Edits to a nanobody designed against kinesin light chain

Target, kinesin light chain from Adineta steineri: MTSVFAGLSFTKHTMGLVKHALGQREEAISLLKETLEIRRQSYGDDHPDVAQVYYSLAVIYADTDDKQIAFQYAQTALNIYQAKLPKHHPSLKRASELVERISSYQRESILPQSEYHNVQE

Starting nanobody, numbered sequentially along the chain: EVQLVESGGGLVQPGGSLRLSCAASGRYFSIYNAGWFRQAPGKGRELVASIDNLTNSKYYPDSVEGRFTISRDNAKRMVYLQMNSLRAEDTAVYYCAADLNVTQSKDWDYWGQGTQVTVSS

Backbone model:
Amino acid sequence: MTSVFAGLSFTKHTMGLVKHALGQREEAISLLKETLEIRRQSYGDDHPDVAQVYYSLAVIYADTDDKQIAFQYAQTALNIYQAKLPKHHPSLKRASELVERISSYQRESILPQSEYHNVQE
Amino acid sequence: EVQLVESGGGLVQPGGSLRLSCAASGRYFSIYNAGWFRQAPGKGRELVASIDNLTNSKYYPDSVEGRFTISRDNAKRMVYLQMNSLRAEDTAVYYCAADLNVTQSKDWDYWGQGTQVTVSS
């Protein structure tokens, strides 16, 4: 696949991160979903750069009511990283921690909600 | 477009402590992963700490785990490395680095000029 598609997906991923930093969640998600489809079509479903988009989406969804969607994206990123990256790679560690954090948050859904704040950061 | 300037290096005895600072410039510093690398004479660069731009998750290799702590202050555009229990093998030039982390690139995007840390009895 040509560098044109790699450049487009890089730019859209970057814009998605900027939109997220500006609090523009819906635009961030839209840009990241576009990035995901470009990279899946260009590199296949199991490429580490595809996992990186899943990781970004998981973080954004973890800040919403859609914790199950966040978990699915985080687990997908982790599965790809586990298959493609060295055992102690920083990206693998970060994805593993994200999955665990989302999982513990979901298990606490039947507990009092007054103790929840900005648990993601 | 991100510029990084390290400070805080110097000469320290084994067992001592040192705190490195990295002043960053550039728009949207918060969307970059931050990290510290070191390079001893005649050796390759080694990642010794990183902090994720989205989750603030921290990574350390086994060689420094428990002794080094990375932190960042996005409002002040600062990255820090607290180094405790220093050993002779920690002697190196330390570099602050920033990476957009939208692909699994081996090289980070921006680098400082480096600051020398020397651990000598």
């Amino acid at each position: 696949m040509t560098s044109v598609f790699a450049g487009l997906s890089f730019t859209k991923h970057t814009m998605g991160l900027v939109k997220h930093a500006l609090g523009q969640r819906e635009e961030a998600i839209s840009l990241l979903k576009e990035t995901l489809e470009i990279r899946r079509q260009s590199y296949g479903d199991d490429h580490p750069d595809v996992a990186q988009v899943y990781y970004s989406l998981a973080v954004i969804y973890a800040d919403t009511d859609d914790k199950q969607i966040a978990f699915q994206y985080a687990q997908t990123a982790l599965n790809i990283y586990q298959a493609k990256l060295p055992k102690h790679h920083p990206s693998l560690k970060r994805a593993s921690e994200l999955v665990e954090r989302i999982s513990s948050y979901q298990r606490e859904s039947i507990l009092p909600q007054s103790e929840y704040h900005n648990v993601q950061e | 477009e991100v510029q990084l300037v390290e400070s805080g290096g110097g000469l320290v005895q084994p067992g001592g402590s040192l705190r490195l600072s990295c002043a960053a410039s550039g728009r949207y510093f918060s969307i970059y992963n931050a990290g510290w690398f070191r390079q001893a004479p005649g050796k390759g660069r080694e990642l010794v700490a990183s902090i994720d731009n989205l989750t603030n998750s921290k990574y350390y290799p086994d060689s420094v785990e428990g002794r080094f702590t990375i932190s960042r202050d996005n409002a002040k555009r600062m990255v820090y490395l607290q180094m405790n229990s220093l050993r002779a093998e920690d002697t190196a030039v330390y570099y602050c680095a920033a990476d957009l982390n939208v692909t699994q690139s081996k090289d980070w995007d921006y680098w400082g000029q480096g600051t020398q840390v020397t651990v000598s009895s």

Every structure and effect reported here was computed, and none was measured.

1. The first mutant combined binder edits T55→A, T103→D and Q104→L. In CDR2, T55 had hydrogen-bonded to target Y55. In CDR3, T103 had rested against target D49, and Q104 had hydrogen-bonded to target Q52 and S91. If these edits were made, binding would probably be compromised. Those hydrogen bonds disappeared, and D103 lay near target D49, suggesting repulsion between the carboxylates.

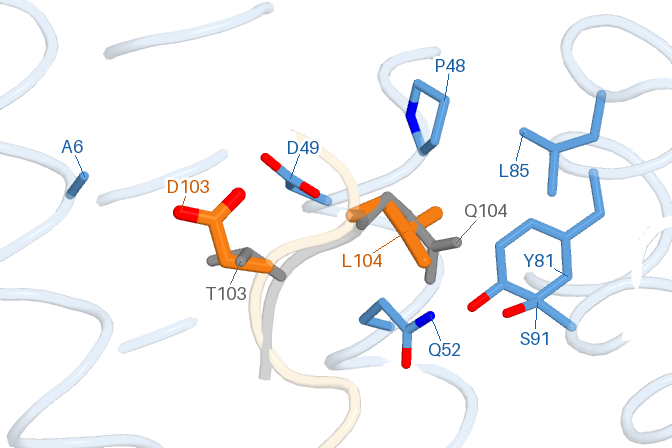
Q104→L and T103→D near target P48, D49 and Q52, with old side chains gray, new ones orange and target residues blue. Only one of the repeated predictions is pictured each time, with dashes for its possible hydrogen bonds; the text goes by what most predictions agree on, which may be fewer bonds.

2. V102→L, T103→S and Q104→R altered the CDR3 stretch that touched target F10, H13, P48 and D49. Predicted binding deteriorated sharply versus the baseline, still the starting design. The binder could not be placed reliably, so no contacts explained the loss.

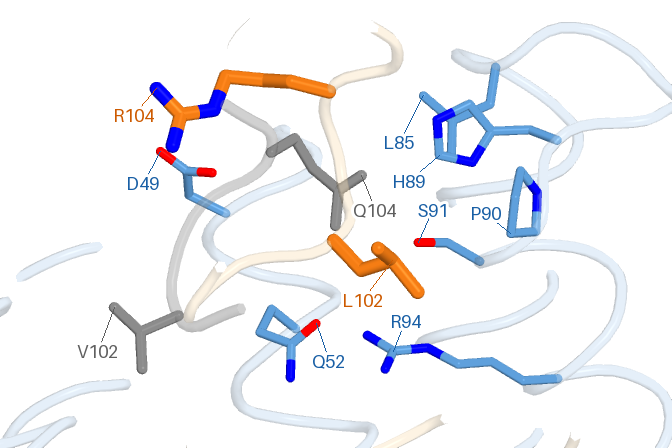
Q104→R and V102→L with target D49, Q52, H89 and R94.

3. Y28→E replaced a CDR1 ring lying on target V18 and L22, while V102→T and T103→N changed residues contacting target F10, H13 and D49. Introducing these edits decreased predicted affinity. E28 made no lasting contact, T102 lost the backbone hydrogen bond to target R39, and N103 only grazed the surface. More polar side chains probably suited the hydrophobic patches poorly.

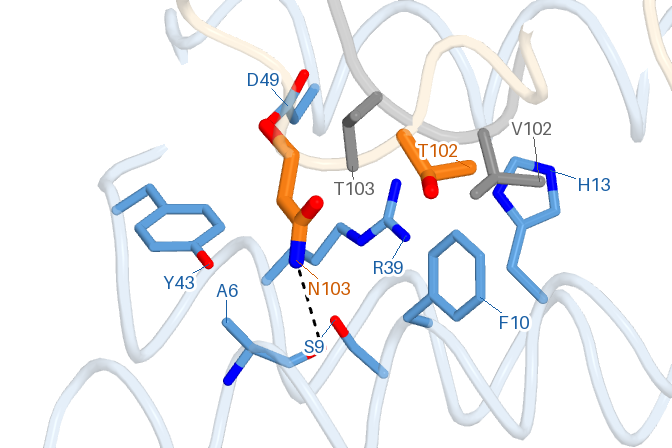
V102→T and T103→N with target F10, H13, R39 and D49.

4. This mutant carried D52→K, K58→Y and N101→V. Binder D52 had formed a salt bridge with target R94, and the K58 and N101 backbones had bonded to target K93 and Q52, respectively. With these edits, binding would probably be severely compromised. No dependable arrangement emerged, although reversing the charge opposite target R94 was a plausible contributor.

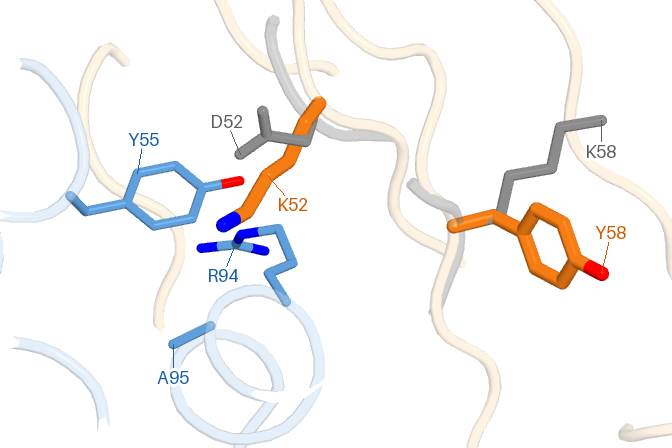
K58→Y and D52→K, overlaid on the baseline pose, with target Y55 and R94.

5. I31→P, T55→V and N56→L were tried together. Binder I31 had covered target L17 and V18, T55 had bonded to target Y55, and N56 had brushed target E121. Modelled binding fell far below the baseline. The complex was poorly defined; proline may have distorted CDR1, but its effect was not isolated.

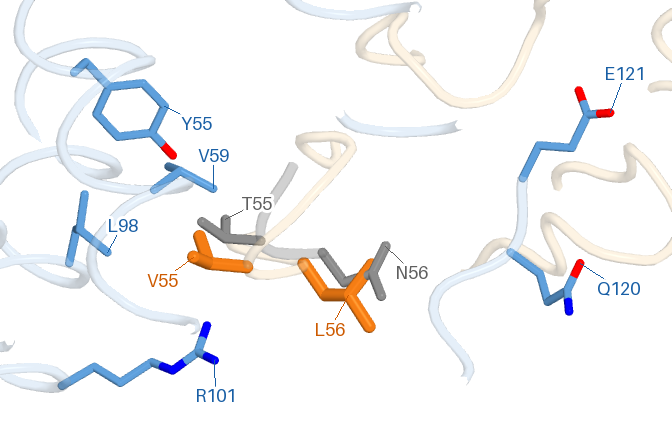
T55→V and N56→L with target Y55, V59 and E121.

6. A34→M and K106→R, at positions without stable target contacts, accompanied Q104→L, where glutamine had touched target P48 and bonded to target Q52 and S91. Introducing these edits increased predicted affinity, and the mutant became the baseline. L104 kept the backbone bond to target D49 and nestled against target P48, Q52, L85 and H89, while binder N101 gained a hydrogen bond to target Q52. Leucine plausibly suited this partly nonpolar site, though its companions may have contributed. Its presence in mutant 1 suggested that the other edits there had caused that loss.

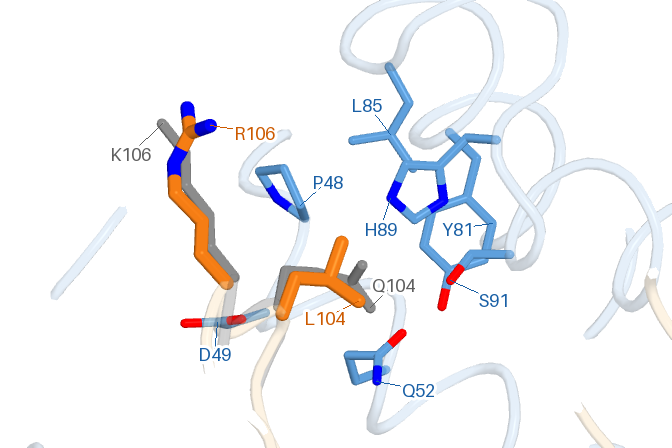
Q104→L and K106→R with target P48, Q52, L85 and H89.

7. N33→R, T55→A and T103→D were made on the new baseline. Binder N33 had skimmed target R94, T55 had bonded to target Y55, and T103 had abutted target D49. If these edits were adopted, binding would probably be greatly weakened. No trustworthy geometry was obtained, but repulsion between binder D103 and target D49 was again a candidate cause.

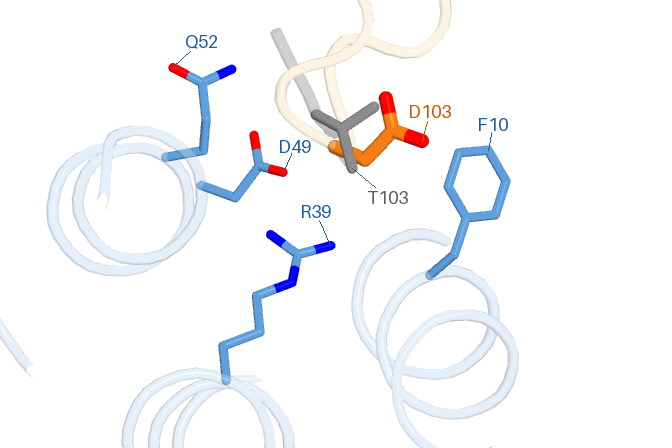
T103→D, overlaid on the baseline pose, with target F10, R39 and D49.

8. The next edits were S30→N, L100→A and T103→V. Binder S30 had grazed target A21, L100 had lain against target F10 and T14, and T103 against target D49. Predicted binding deteriorated versus the baseline. N30 remained peripheral and V103 added contact with target F10, whereas A100 only brushed target L17. Alanine was probably too short to cover the patch that leucine had occupied.

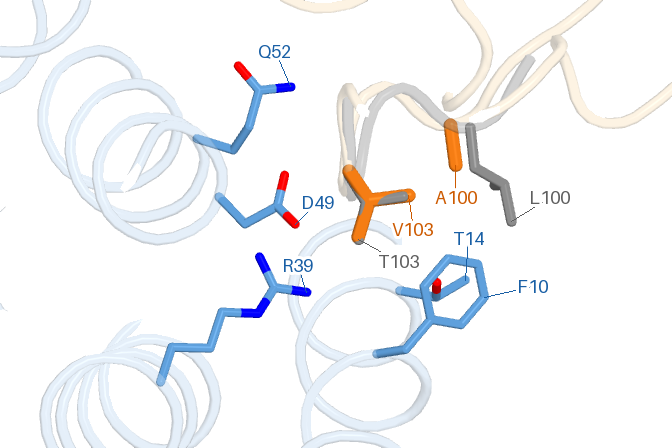
T103→V and L100→A with target F10, T14 and D49.

9. N53→Y, L54→R and Y59→K all lay in CDR2. Binder N53 had lightly touched target L17, L54 had sat among target L17, Y55, S56 and V59, and Y59 had leaned on target P90. Introducing these edits greatly decreased predicted affinity. The binder's position was uncertain; a charged arginine may have been hard to accommodate in leucine's largely hydrophobic site.

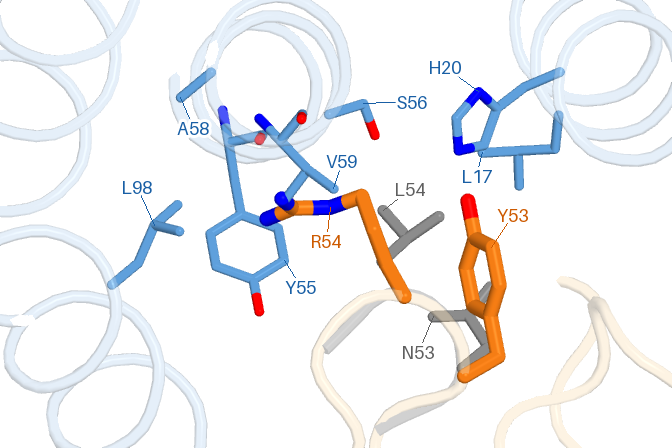
L54→R and N53→Y, overlaid on the baseline pose, with target L17, Y55 and V59.

10. L54→Y changed the same leucine, alongside S57→A and L100→V. Binder S57 had hydrogen-bonded to target E97, and L100 had contacted target F10 and T14. With these edits, binding would probably be much poorer. The binder shifted, bringing Y54 against target V59, D63 and L98, and V100 against target L17, while A57 lacked the hydroxyl that had bonded to target E97. Tyrosine may have been too bulky for the original site.

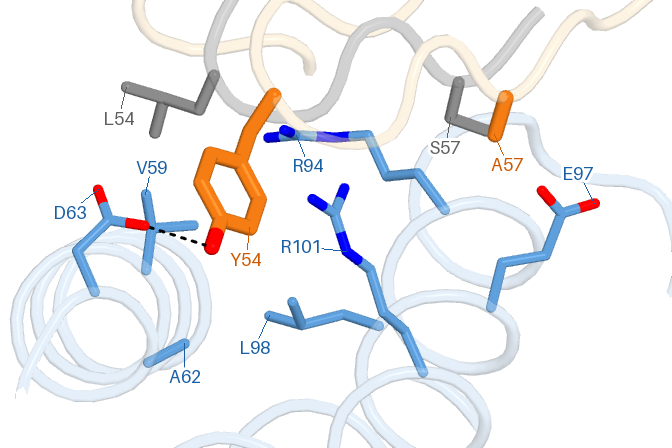
L54→Y and S57→A with target V59, D63, E97 and L98.

11. N33→K, D52→L and N101→R replaced binder residues that had met target R94 through a glancing contact, a salt bridge and a hydrogen bond, respectively. Computed binding dropped steeply versus the baseline. No reliable contacts could be read, but removing an acid and adding positive charges around an arginine was likely unfavorable.

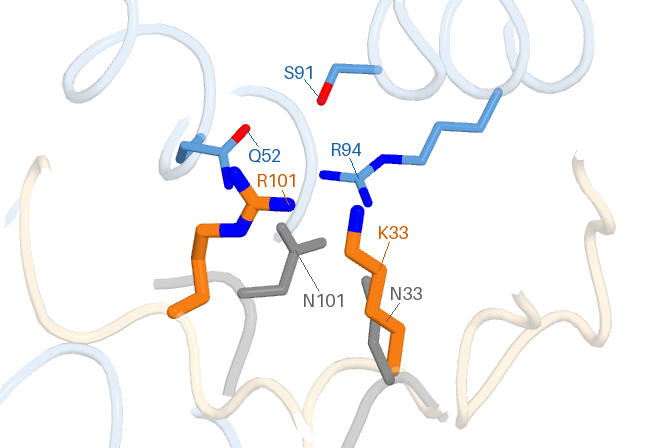
N101→R and N33→K, overlaid on the baseline pose, with target Q52, S91 and R94.

12. This mutant combined L54→K, V102→T and L104→D. Binder L54 had engaged target L17 and V59, V102 target F10 and H13, and L104 target P48 and L85. Introducing these edits sharply decreased expected affinity. The complex was unresolved, possibly reflecting the cost of burying charged or polar groups at nonpolar sites.

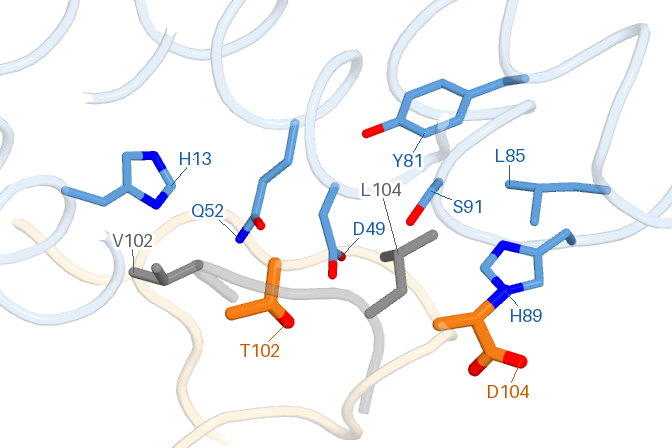
L104→D and V102→T with target H13, D49, L85 and H89.

13. K58→Y and Y59→V changed residues adjoining target K93 and P90, and L104→S shortened the leucine against target P48 and L85. If these edits were made, binding would probably be heavily impaired. No convincing placement was found, so lost hydrophobic packing remained only a possible explanation.

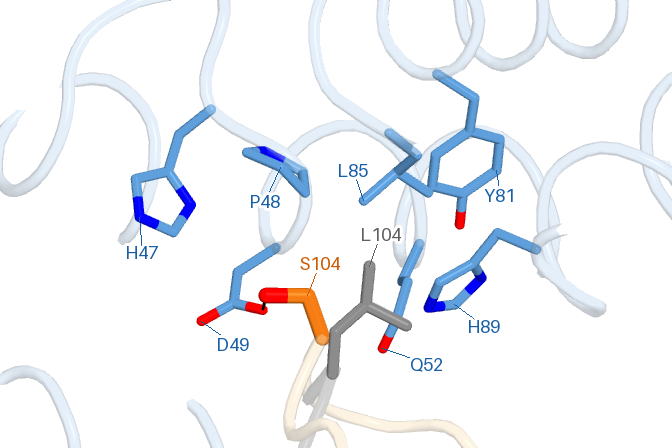
L104→S with target P48, Q52, L85 and H89.

14. Y59→F, V102→P and L104→I came next. Binder Y59 had touched target P90, V102 target F10, H13 and R39, and L104 target P48, Q52, L85 and H89. Predicted binding deteriorated greatly versus the baseline. F59 additionally reached target H88 and K93, but P102 lost valine's contacts, I104 packed only against target P48, and binder N101 lost its bonds to target Q52. Proline and the differently branched isoleucine may have disturbed the fit of CDR3.

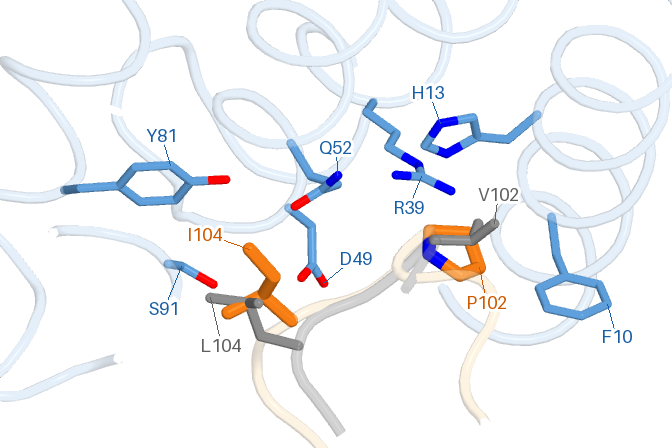
L104→I and V102→P with target F10, H13, R39 and Q52.

15. N33→H, L54→I and T103→I altered residues lying beside target R94, between target L17 and Y55, and against target D49, respectively. Introducing these edits greatly reduced modelled affinity. Without a credible structure the cause was unclear, although shape may have mattered at binder position 54 as well as hydrophobicity.

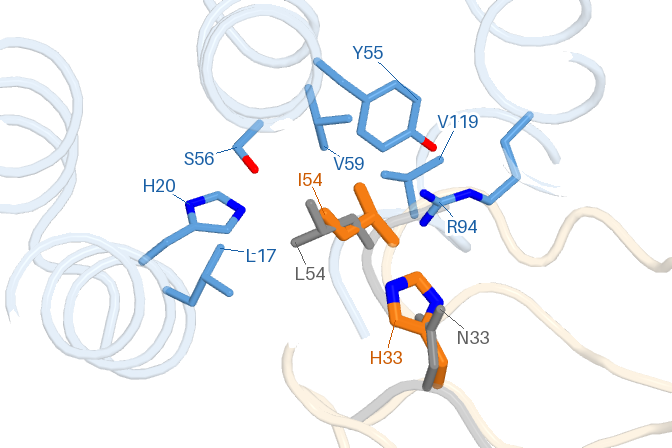
L54→I and N33→H with target L17, Y55, V59 and R94.

16. N33→R and T55→A were combined with N56→G. Binder N33 had grazed target R94, T55 had bonded to target Y55, and N56 had lacked a consistent partner. With these edits, binding would probably be improved, and the mutant became the baseline. R33 and G56 made no persistent contacts, A55 only skimmed the target, and binder D52 lost contact with target Y55. The contacts did not explain the gain; glycine may have relaxed the CDR2 turn. Mutant 7 had shared N33→R and T55→A, so its loss pointed to T103→D, the absence of G56, or both.

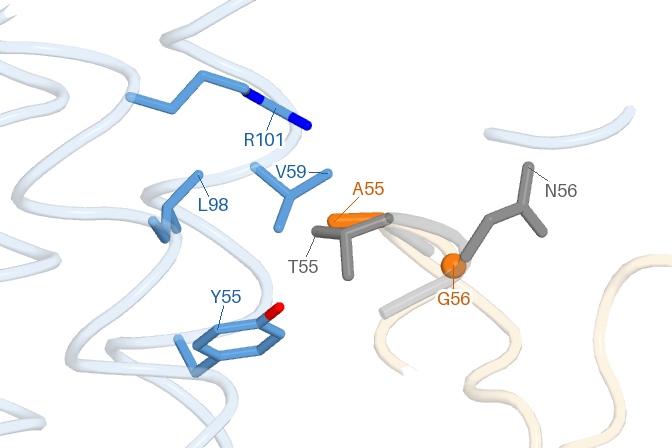
T55→A and N56→G with target Y55, V59 and R101.

17. I31→V, V102→L and T103→I changed residues resting on target L17 and V18, F10 and H13, and D49, respectively. Predicted binding declined versus the baseline. L102 additionally reached target T14 and L17, and I103 reached target F10, but V31 lost target V18. That loss, or crowding in CDR3, may have outweighed the added packing.

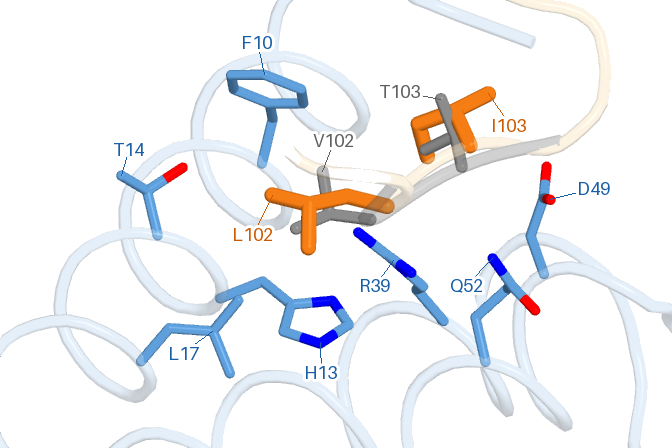
V102→L and T103→I with target F10, T14, L17 and D49.

The best design was mutant 16, which carried N33→R, A34→M, T55→A, N56→G, Q104→L and K106→R and was predicted to bind far better than the start.

Final sequence: EVQLVESGGGLVQPGGSLRLSCAASGRYFSIYRMGWFRQAPGKGRELVASIDNLAGSKYYPDSVEGRFTISRDNAKRMVYLQMNSLRAEDTAVYYCAADLNVTLSRDWDYWGQGTQVTVSS

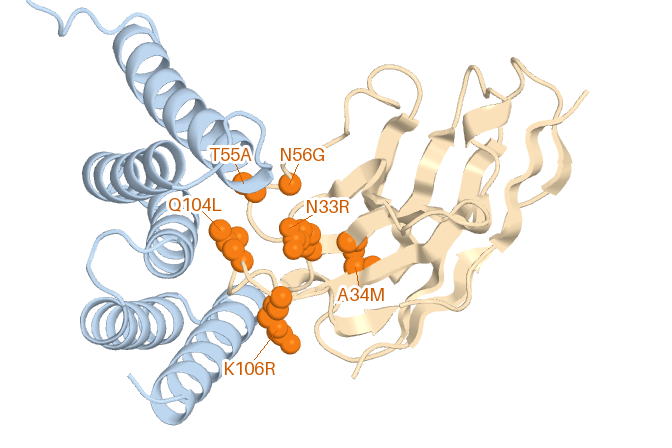
The final complex, with the target pale blue, the binder pale orange and side chains differing from the start as orange spheres.

Although edits were never tested singly, the predictions favored closely fitting hydrophobic side chains against this mostly helical surface. Binder L54 sat among target L17, Y55, S56 and V59, and every mutant replacing it fared far worse. Binder Y28 and I31 covered target L17, V18 and L22; binder L100 and V102 covered target F10, H13 and T14, with R106 also reaching F10; and binder L104 met target P48 and L85.

The favored designs also kept an acid at binder position 52 opposite target R94, an aromatic ring at 59 against target P90, and hydrogen bonds from binder S57 and N101 to target E97 and Q52. Backbone bonds linked binder K58, V102 and L104 to target K93, R39 and D49, and small residues were accommodated at binder positions 55 and 56. The predictions disfavored mutants with aspartate at 103 beside target D49, charges at the hydrophobic sites, or proline at 31 or 102.